# Mutating a minibinder against a Salmonella fimbrial chaperone

A lone tryptophan sits among the strands of this binding site, in company with leucines, polar residues and several lysines. The target is a periplasmic fimbrial chaperone from Salmonella enterica, and the binder has 88 residues. Every structure and outcome here comes from computation, with nothing measured.

Target sequence: MKIISFGVMAAVIFVSNSITPPVYASEQKLNLNTKSFSVKLGATRVIYHAGTVGATLSVNNPQNYPILVQSSVKAADKSSPAPFLVMPPLFRLEANQQSQLRIVRTGGDMPTDRETLQWVCVKAVPPENEPSDTQAKGATLDLNLSINVCDKLIFRRMP

Starting binder: ERITADLEIEKEPGRPYLSEAIMDIDGERYKFERELVDGEPVYKVRKAKSPDEEFDKYISKKDLNPEVLEIFKEIKENVKDFFLPPEE

This is the structural model for those sequences.
Amino acid sequence: MKIISFGVMAAVIFVSNSITPPVYASEQKLNLNTKSFSVKLGATRVIYHAGTVGATLSVNNPQNYPILVQSSVKAADKSSPAPFLVMPPLFRLEANQQSQLRIVRTGGDMPTDRETLQWVCVKAVPPENEPSDTQAKGATLDLNLSINVCDKLIFRRMP
Amino acid sequence: ERITADLEIEKEPGRPYLSEAIMDIDGERYKFERELVDGEPVYKVRKAKSPDEEFDKYISKKDLNPEVLEIFKEIKENVKDFFLPPEE
């Protein structure tokens, strides 16, 4: 009477489902419609001389459409605020136009015997009411790039 | 469909580089971060499943959706002009 327990349980396995889901090919070539928001900065680093009224940095919009320019100064860790302001901190820059940023010290206790490092970060963002100019047709994707460019800001007390 | 990307480019004298790319693809966010491994630049990738989640674990590129990797390659191509020398 100990042999009977298992012959019946094998019958439950008969699933005659020959339908497999279609294999989705993710290797299909992508058609990307890319719109970039970026700036070109006039220097690769900015030197802030202690005792001056500030430093300047030029900003160019190389696109054929307007951008918003958003600027700030971060400490060396790129996260903490630094005792500097960028003026203006946010503005509209028209197609192919250039403007100047002014970087001013707001205070803080800065070392007198060495240079210190900060980062000036300048981000191009889409204007709020920027419509999508392109309707996707089939496999076309709209790629919008918002590019943040960070330059070294060197605070220099040495003559 | 829309894909948005926030990119970070660090400027150095003579050789700027793409330091970071954060991509949002239909609510799935990916962060590509440049790292030097034995003096060679590599990009490591982390995923967050929602805007509220932090980027958590590194994902192998072989485990990444191939579409995401292709989009990252296109992003790198699009920012290549930041790495070119000035016009002569």
């Amino acid at each position: 009477m100990k042999i009977i327990s298992f012959g019946v349980m094998a019958a439950v396995i008969f699933v005659s489902n020959s339908i497999t889901p279609p294999v989705y090919a993710s290797e299909q070539k992508l058609n990307l419609n890319t719109k970039s928001f970026s700036v070109k900065l006039g220097a690769t680093r900015v030197i802030y001389h202690a005792g001056t009224v500030g430093a300047t940095l030029s900003v160019n919009n190389p696109q054929n459409y307007p951008i918003l320019v958003q600027s700030s100064v971060k400490a060396a860790d790129k996260s903490s605020p630094a005792p500097f302001l960028v003026m203006p901190p946010l503005f509209r820059l028209e197609a192919n136009q250039q403007s100047q940023l002014r970087i001013v010290r707001t205070g803080g206790d800065m070392p007198t015997d060495r240079e210190t490092l900060q980062w000036v970060c300048v981000k191009a963002v889409p204007p709020e009411n920027e419509p999508s100019d392109t309707q996707a047709k089939g496999a076309t994707l709209d790629l919008n790039l918002s590019i943040n460019v960070c330059d070294k800001l060197i605070f220099r007390r040495m003559p | 469909e829309r894909i948005t990307a926030d990119l970070e480019i660090e400027k150095e004298p003579g050789r700027p580089y793409l330091s970071e790319a954060i991509m949002d693809i239909d609510g799935e966010r990916y962060k590509f971060e440049r790292e030097l491994v034995d003096g060679e630049p590599v990009y490591k990738v982390r995923k967050a499943k929602s805007p509220d989640e932090e980027f958590d674990k590194y994902i192998s590129k072989k485990d990444l959706n191939p579409e995401v990797l292709e989009i990252f390659k296109e992003i790198k191509e699009n920012v290549k002009d930041f790495f070119l020398p000035p016009e002569e």

The binder's first strand pairs with target residues D142 to C150 through backbone hydrogen bonds, while its helix lies against target L30, L32 and L145. Each trial mutates the parent, meaning the best binder so far.

## A5L and P13Y

Binder A5 makes backbone hydrogen bonds with target N144 and S146, while loop residue P13 has no lasting contact. After A5L and P13Y, does predicted binding go down?

Yes, steeply, and no reliable complex emerges. Leucine may crowd the paired strands, but either mutation could be responsible.

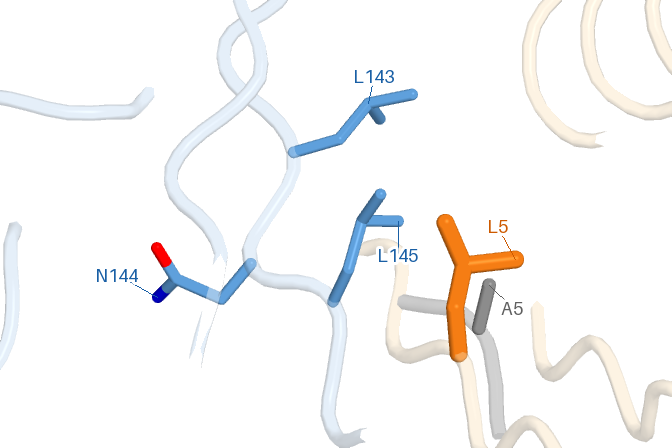
A5L near target L143, N144 and L145, with the old side chain gray, the new one orange and target residues blue. In every panel, a dashed line is a polar contact in that particular model; the description keeps to bonds found in a majority of the models.

## L7V

On the same strand, binder L7 rests against target L145 and I147 and pairs with the backbone of S146 and N148. Does L7V leave the target more firmly bound in the model?

Yes, much more firmly, and it becomes the parent. Valine keeps those contacts, and binder I71 now reaches target L32. A shorter side chain that favors strands may let the surfaces settle together.

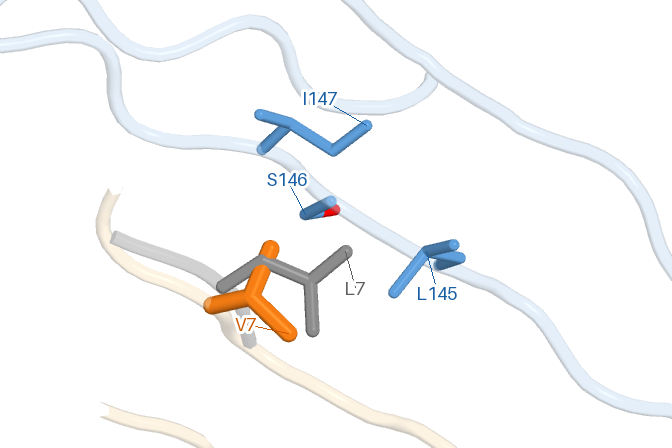
L7V beside target L145, S146 and I147.

## I3N and V7M

Binder I3 lies against target L141 and L143, and V7 against L145 and I147. Does a variant with I3N and V7M retain, exceed or fall short of the parent's predicted binding?

It falls far short, with no dependable binding arrangement. Asparagine brings a polar group to a greasy surface and methionine adds length, so either might disturb the fit.

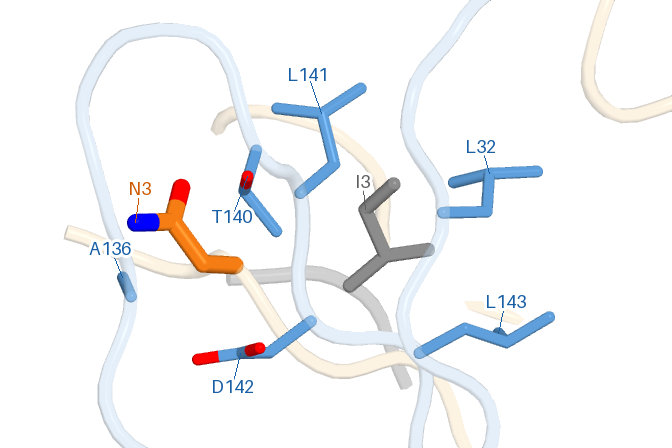
I3N, laid onto the parent's pose, near target L32, L141, D142 and L143.

## A5S

Binder A5 pairs with the backbone of target N144 and S146. How would A5S change the modelled interaction?

It would weaken it greatly, leaving the binder without a convincing placement. Even an added hydroxyl seems unwelcome, perhaps because the space is tight and nonpolar.

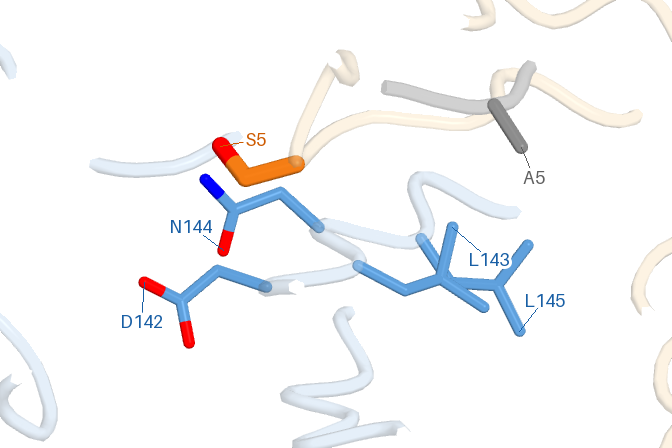
A5S, laid onto the parent's pose, near target L143, N144 and L145.

## I3Y

Binder I3 touches target L141 and L143 and hydrogen-bonds to the backbone of D142 and N144. With I3Y, should we expect improvement?

No, a decline is predicted. Tyrosine keeps the backbone bonds and L141 but loses L143, and binder E12 loses a salt bridge to target R45. The flat ring probably fits the two leucines less well.

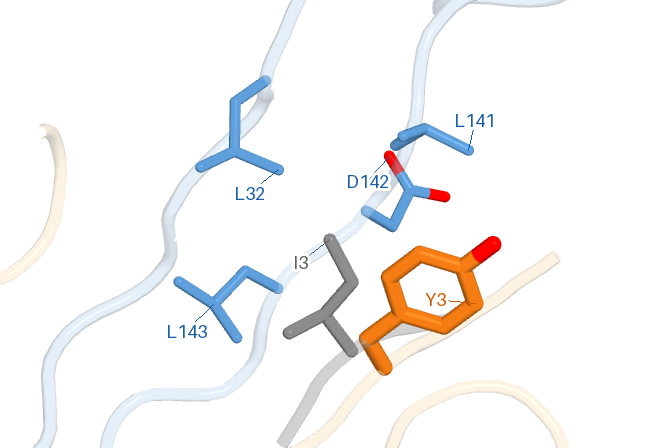
I3Y among target L32, L141, D142 and L143.

## E12D and P86H

In the binder's loops, E12 forms salt bridges with target R45 and K152, and P86 grazes T44. After E12D and P86H, does predicted binding drop?

No, it stays about level. D12 only brushes K152, and H86 has no persistent contact. These peripheral salt bridges appear dispensable.

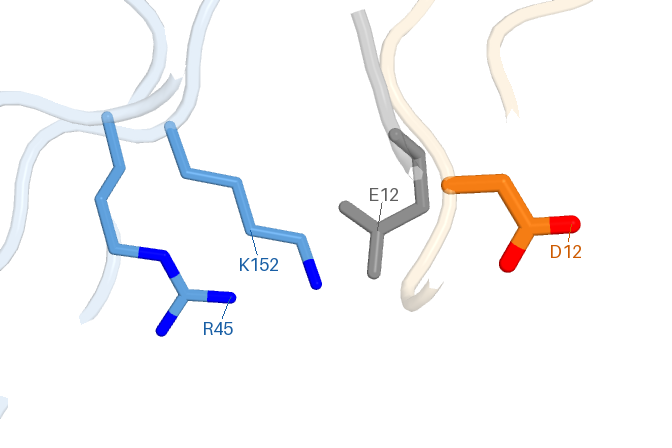
E12D near target R45 and K152.

## I3M

Binder I3 spans target L141 and L143. Does I3M give a firmer predicted hold than the parent's?

No, a looser one. Methionine keeps L141 but misses L143, the binder shifts, and its N78 loses a hydrogen bond to target S36. As with tyrosine, isoleucine's compact branched shape seems hard to replace.

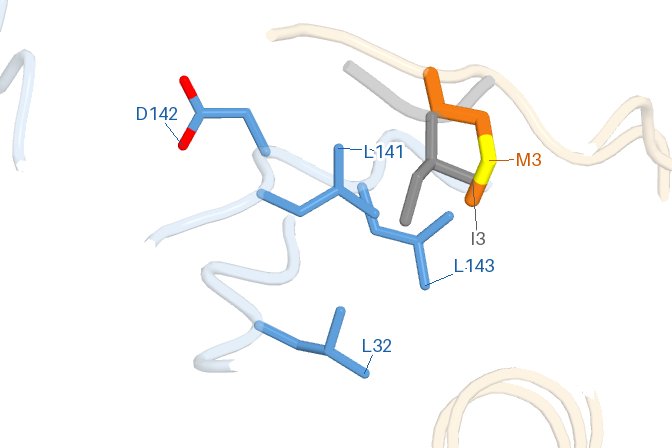
I3M among target L32, L141, D142 and L143.

## Y17I and E74Y

Binder loop residue Y17 has no regular contact, while helix residue E74 touches target L32 and hydrogen-bonds to T34. Does the Y17I and E74Y variant match, exceed or fall short of the parent's computed binding?

It falls far short. Y74 keeps those contacts and adds packing with T34 and L143, while I17 stays unengaged. The binder shifts, however, and its I3 loses target L143 and a backbone bond to N144. The ring may displace the strand, though Y17I could also contribute.

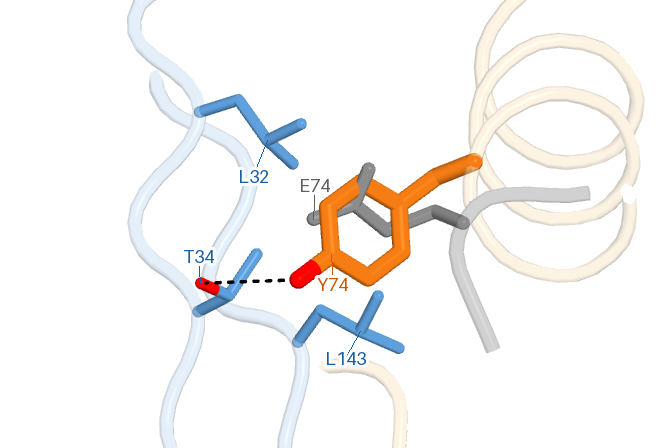
E74Y beside target L32, T34 and L143.

## E67K

Binder E67, in the helix, leans on target L30. How would E67K change the predicted interaction?

It would strengthen it, so this becomes the parent. Lysine still touches L30. Binder R2, T4 and I71 gain contact with target D142, N144 and L141 respectively, while a few contacts lapse, including binder V7 with target L145. No new salt bridge explains the gain, which may reflect a subtle resettling.

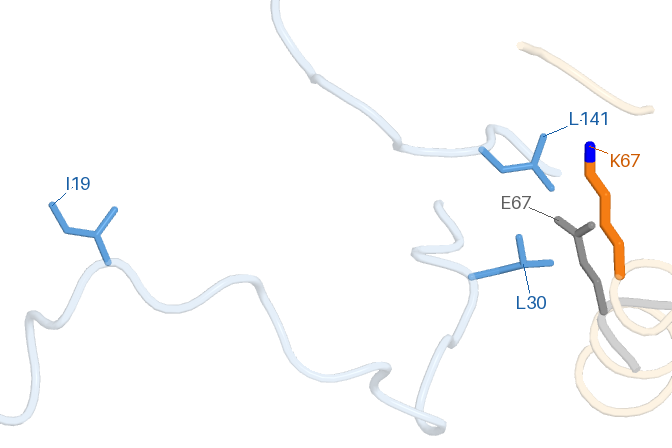
E67K near target I19, L30 and L141.

## E10D and P86Q

Binder strand residue E10 forms a salt bridge with target K78 and lies against W119, while P86 has no stable contact. Should we expect E10D with P86Q to improve binding?

No, a decline is expected. The binder sits differently, with D10 hydrogen-bonding to target N148 and Q86 still unengaged. Aspartate may be too short for the old contacts, though this pair alone cannot establish the cause.

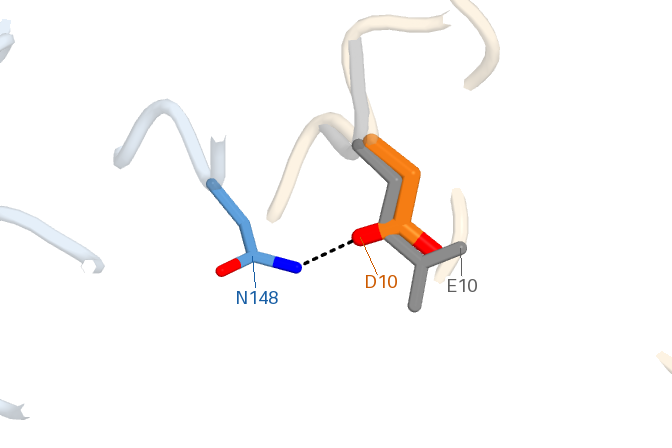
E10D near target N148, with the parent laid onto the new pose.

## D6N and E74Y

Binder strand residue D6 forms a salt bridge with target K123, and E74 now touches L32, T34 and L143. After D6N and E74Y, does predicted binding fall?

Yes, sharply, and the binder docks differently. N6 hydrogen-bonds to target N129 and N144, while Y74 moves to A25 and L30. Both variants carrying E74Y fare badly, which casts suspicion on it, but the lost charge pair could matter too.

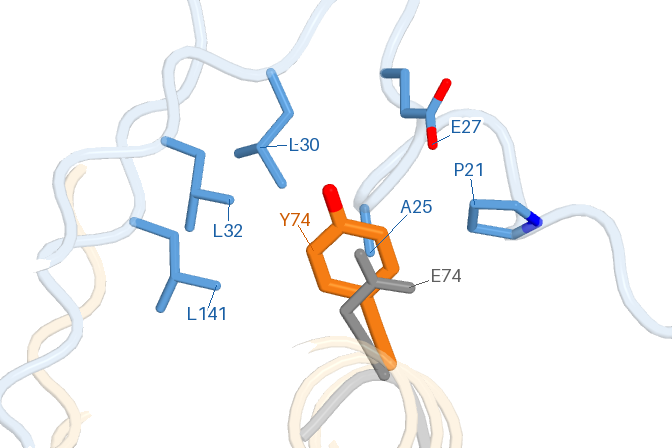
E74Y near target A25, L30 and L32, with the parent laid onto the new pose.

## T4V

Binder strand residue T4 rests on target N144. Does T4V hold the target more firmly in the model?

No, about as firmly, and the parent stays. Valine only skims N144 and S146. It resembles threonine in shape, and the hydroxyl apparently adds little.

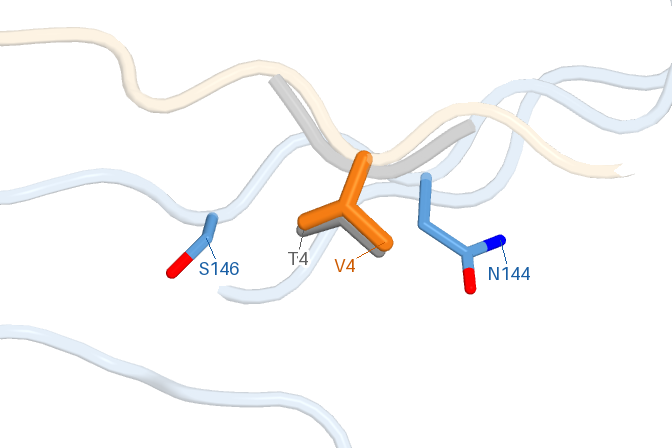
T4V beside target N144 and S146.

## E10D

Binder E10 contacts target K78 and W119. Does E10D alone retain, exceed or fall short of the parent's predicted binding?

It falls short. The binder again sits differently, with D10 bonding to target N148, so the earlier decline does not require P86Q. The right charge seems insufficient without glutamate's reach.

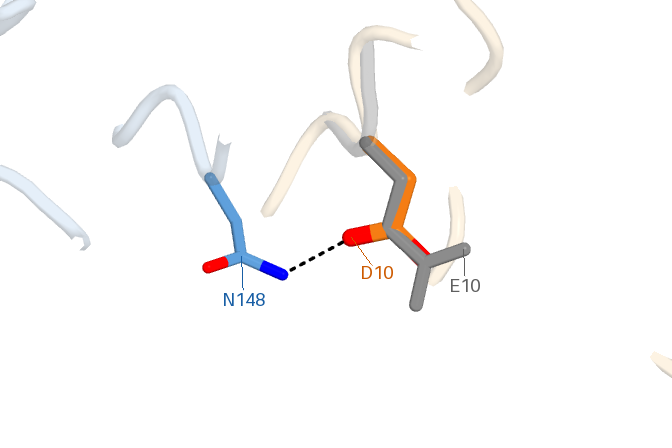
E10D near target N148, with the parent laid onto the new pose.

## I9V and S19T

In this parent, binder I9 contributes only backbone bonds, to target N148 and C150, and S19 on the second strand grazes K78. How would I9V with S19T change the computed interaction?

It would strengthen it, and both are carried forward. V9 keeps the bonds and nestles against target I147 and V149, while T19 still only grazes K78. Valine may fit better, or threonine may steady the binder's sheet; the trial cannot separate them.

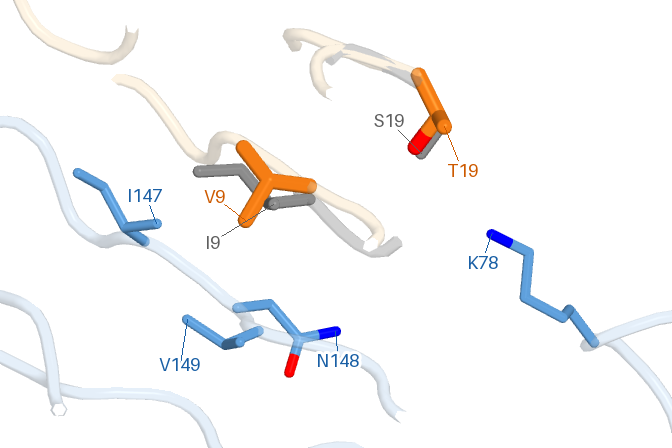
I9V and S19T near target K78, I147, N148 and V149, with the parent laid onto the new pose.

## E10W

Binder E10 still pairs its charge with target K78 and touches W119. With E10W, should we expect improvement?

No, the prediction is a decline. Tryptophan touches target K78, W119, C121 and C150, but neither it nor binder E8 now forms a salt bridge with K78. Broader packing apparently cannot replace that charge pairing.

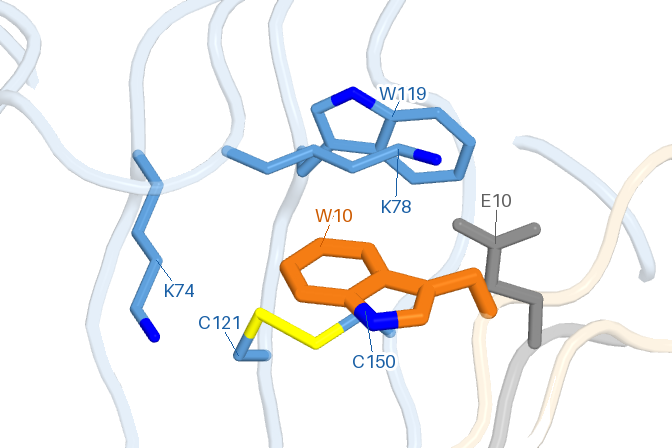
E10W among target K78, W119, C121 and C150.

## A5T

Binder A5 retains its backbone bonds to target N144 and S146. After A5T, does predicted binding go down?

Yes, by a wide margin. Threonine keeps both bonds and touches target L145, while binder E8 loses a hydrogen bond to target N148 and binder F82 loses target V149. These changes hardly explain so large a drop, but every replacement tried here is bigger than alanine, suggesting limited room.

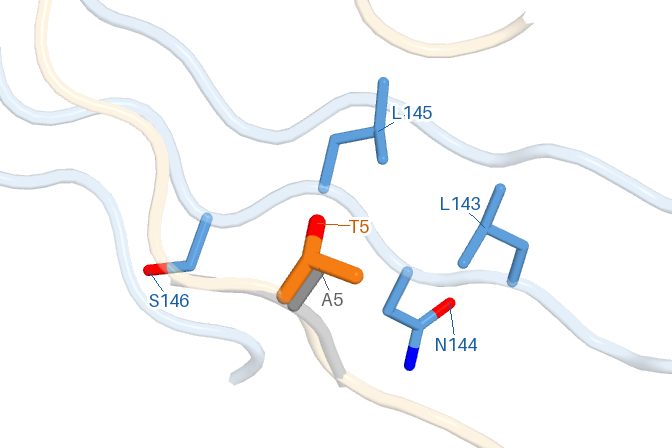
A5T beside target L143, N144, L145 and S146.

## What the target wants

The best design carries L7V, I9V, S19T and E67K, and is predicted to bind far better than the start.

Its sequence: ERITADVEVEKEPGRPYLTEAIMDIDGERYKFERELVDGEPVYKVRKAKSPDEEFDKYISKKDLNPKVLEIFKEIKENVKDFFLPPEE

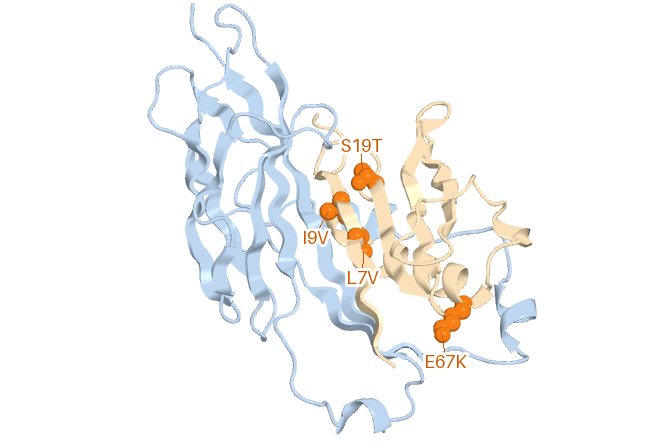
The final complex, with the target pale blue, the binder pale orange and side chains that differ from the start as orange spheres.

The predictions favor a binder strand paired with target D142 to C150 and carrying compact nonpolar side chains. That means isoleucine at binder position 3 against target L141 and L143, alanine at 5, and valine at 7 against target I147. Valine at 9 also looks suitable, though it was tested only with S19T.

Glutamate is favored at binder position 10, where it reaches target K78 and W119. Binder D6 and E8 also pair with target lysines, but neither was tested alone. The binder's helix covers the adjacent nonpolar surface with I71, I75 and F82, and lysine is preferred to glutamate at 67.

Binder positions 4, 12 and 86 appear more forgiving. The predictions argue against enlarging A5, putting tyrosine or methionine at 3, shortening E10 or making it aromatic and, less certainly, placing tyrosine at 74.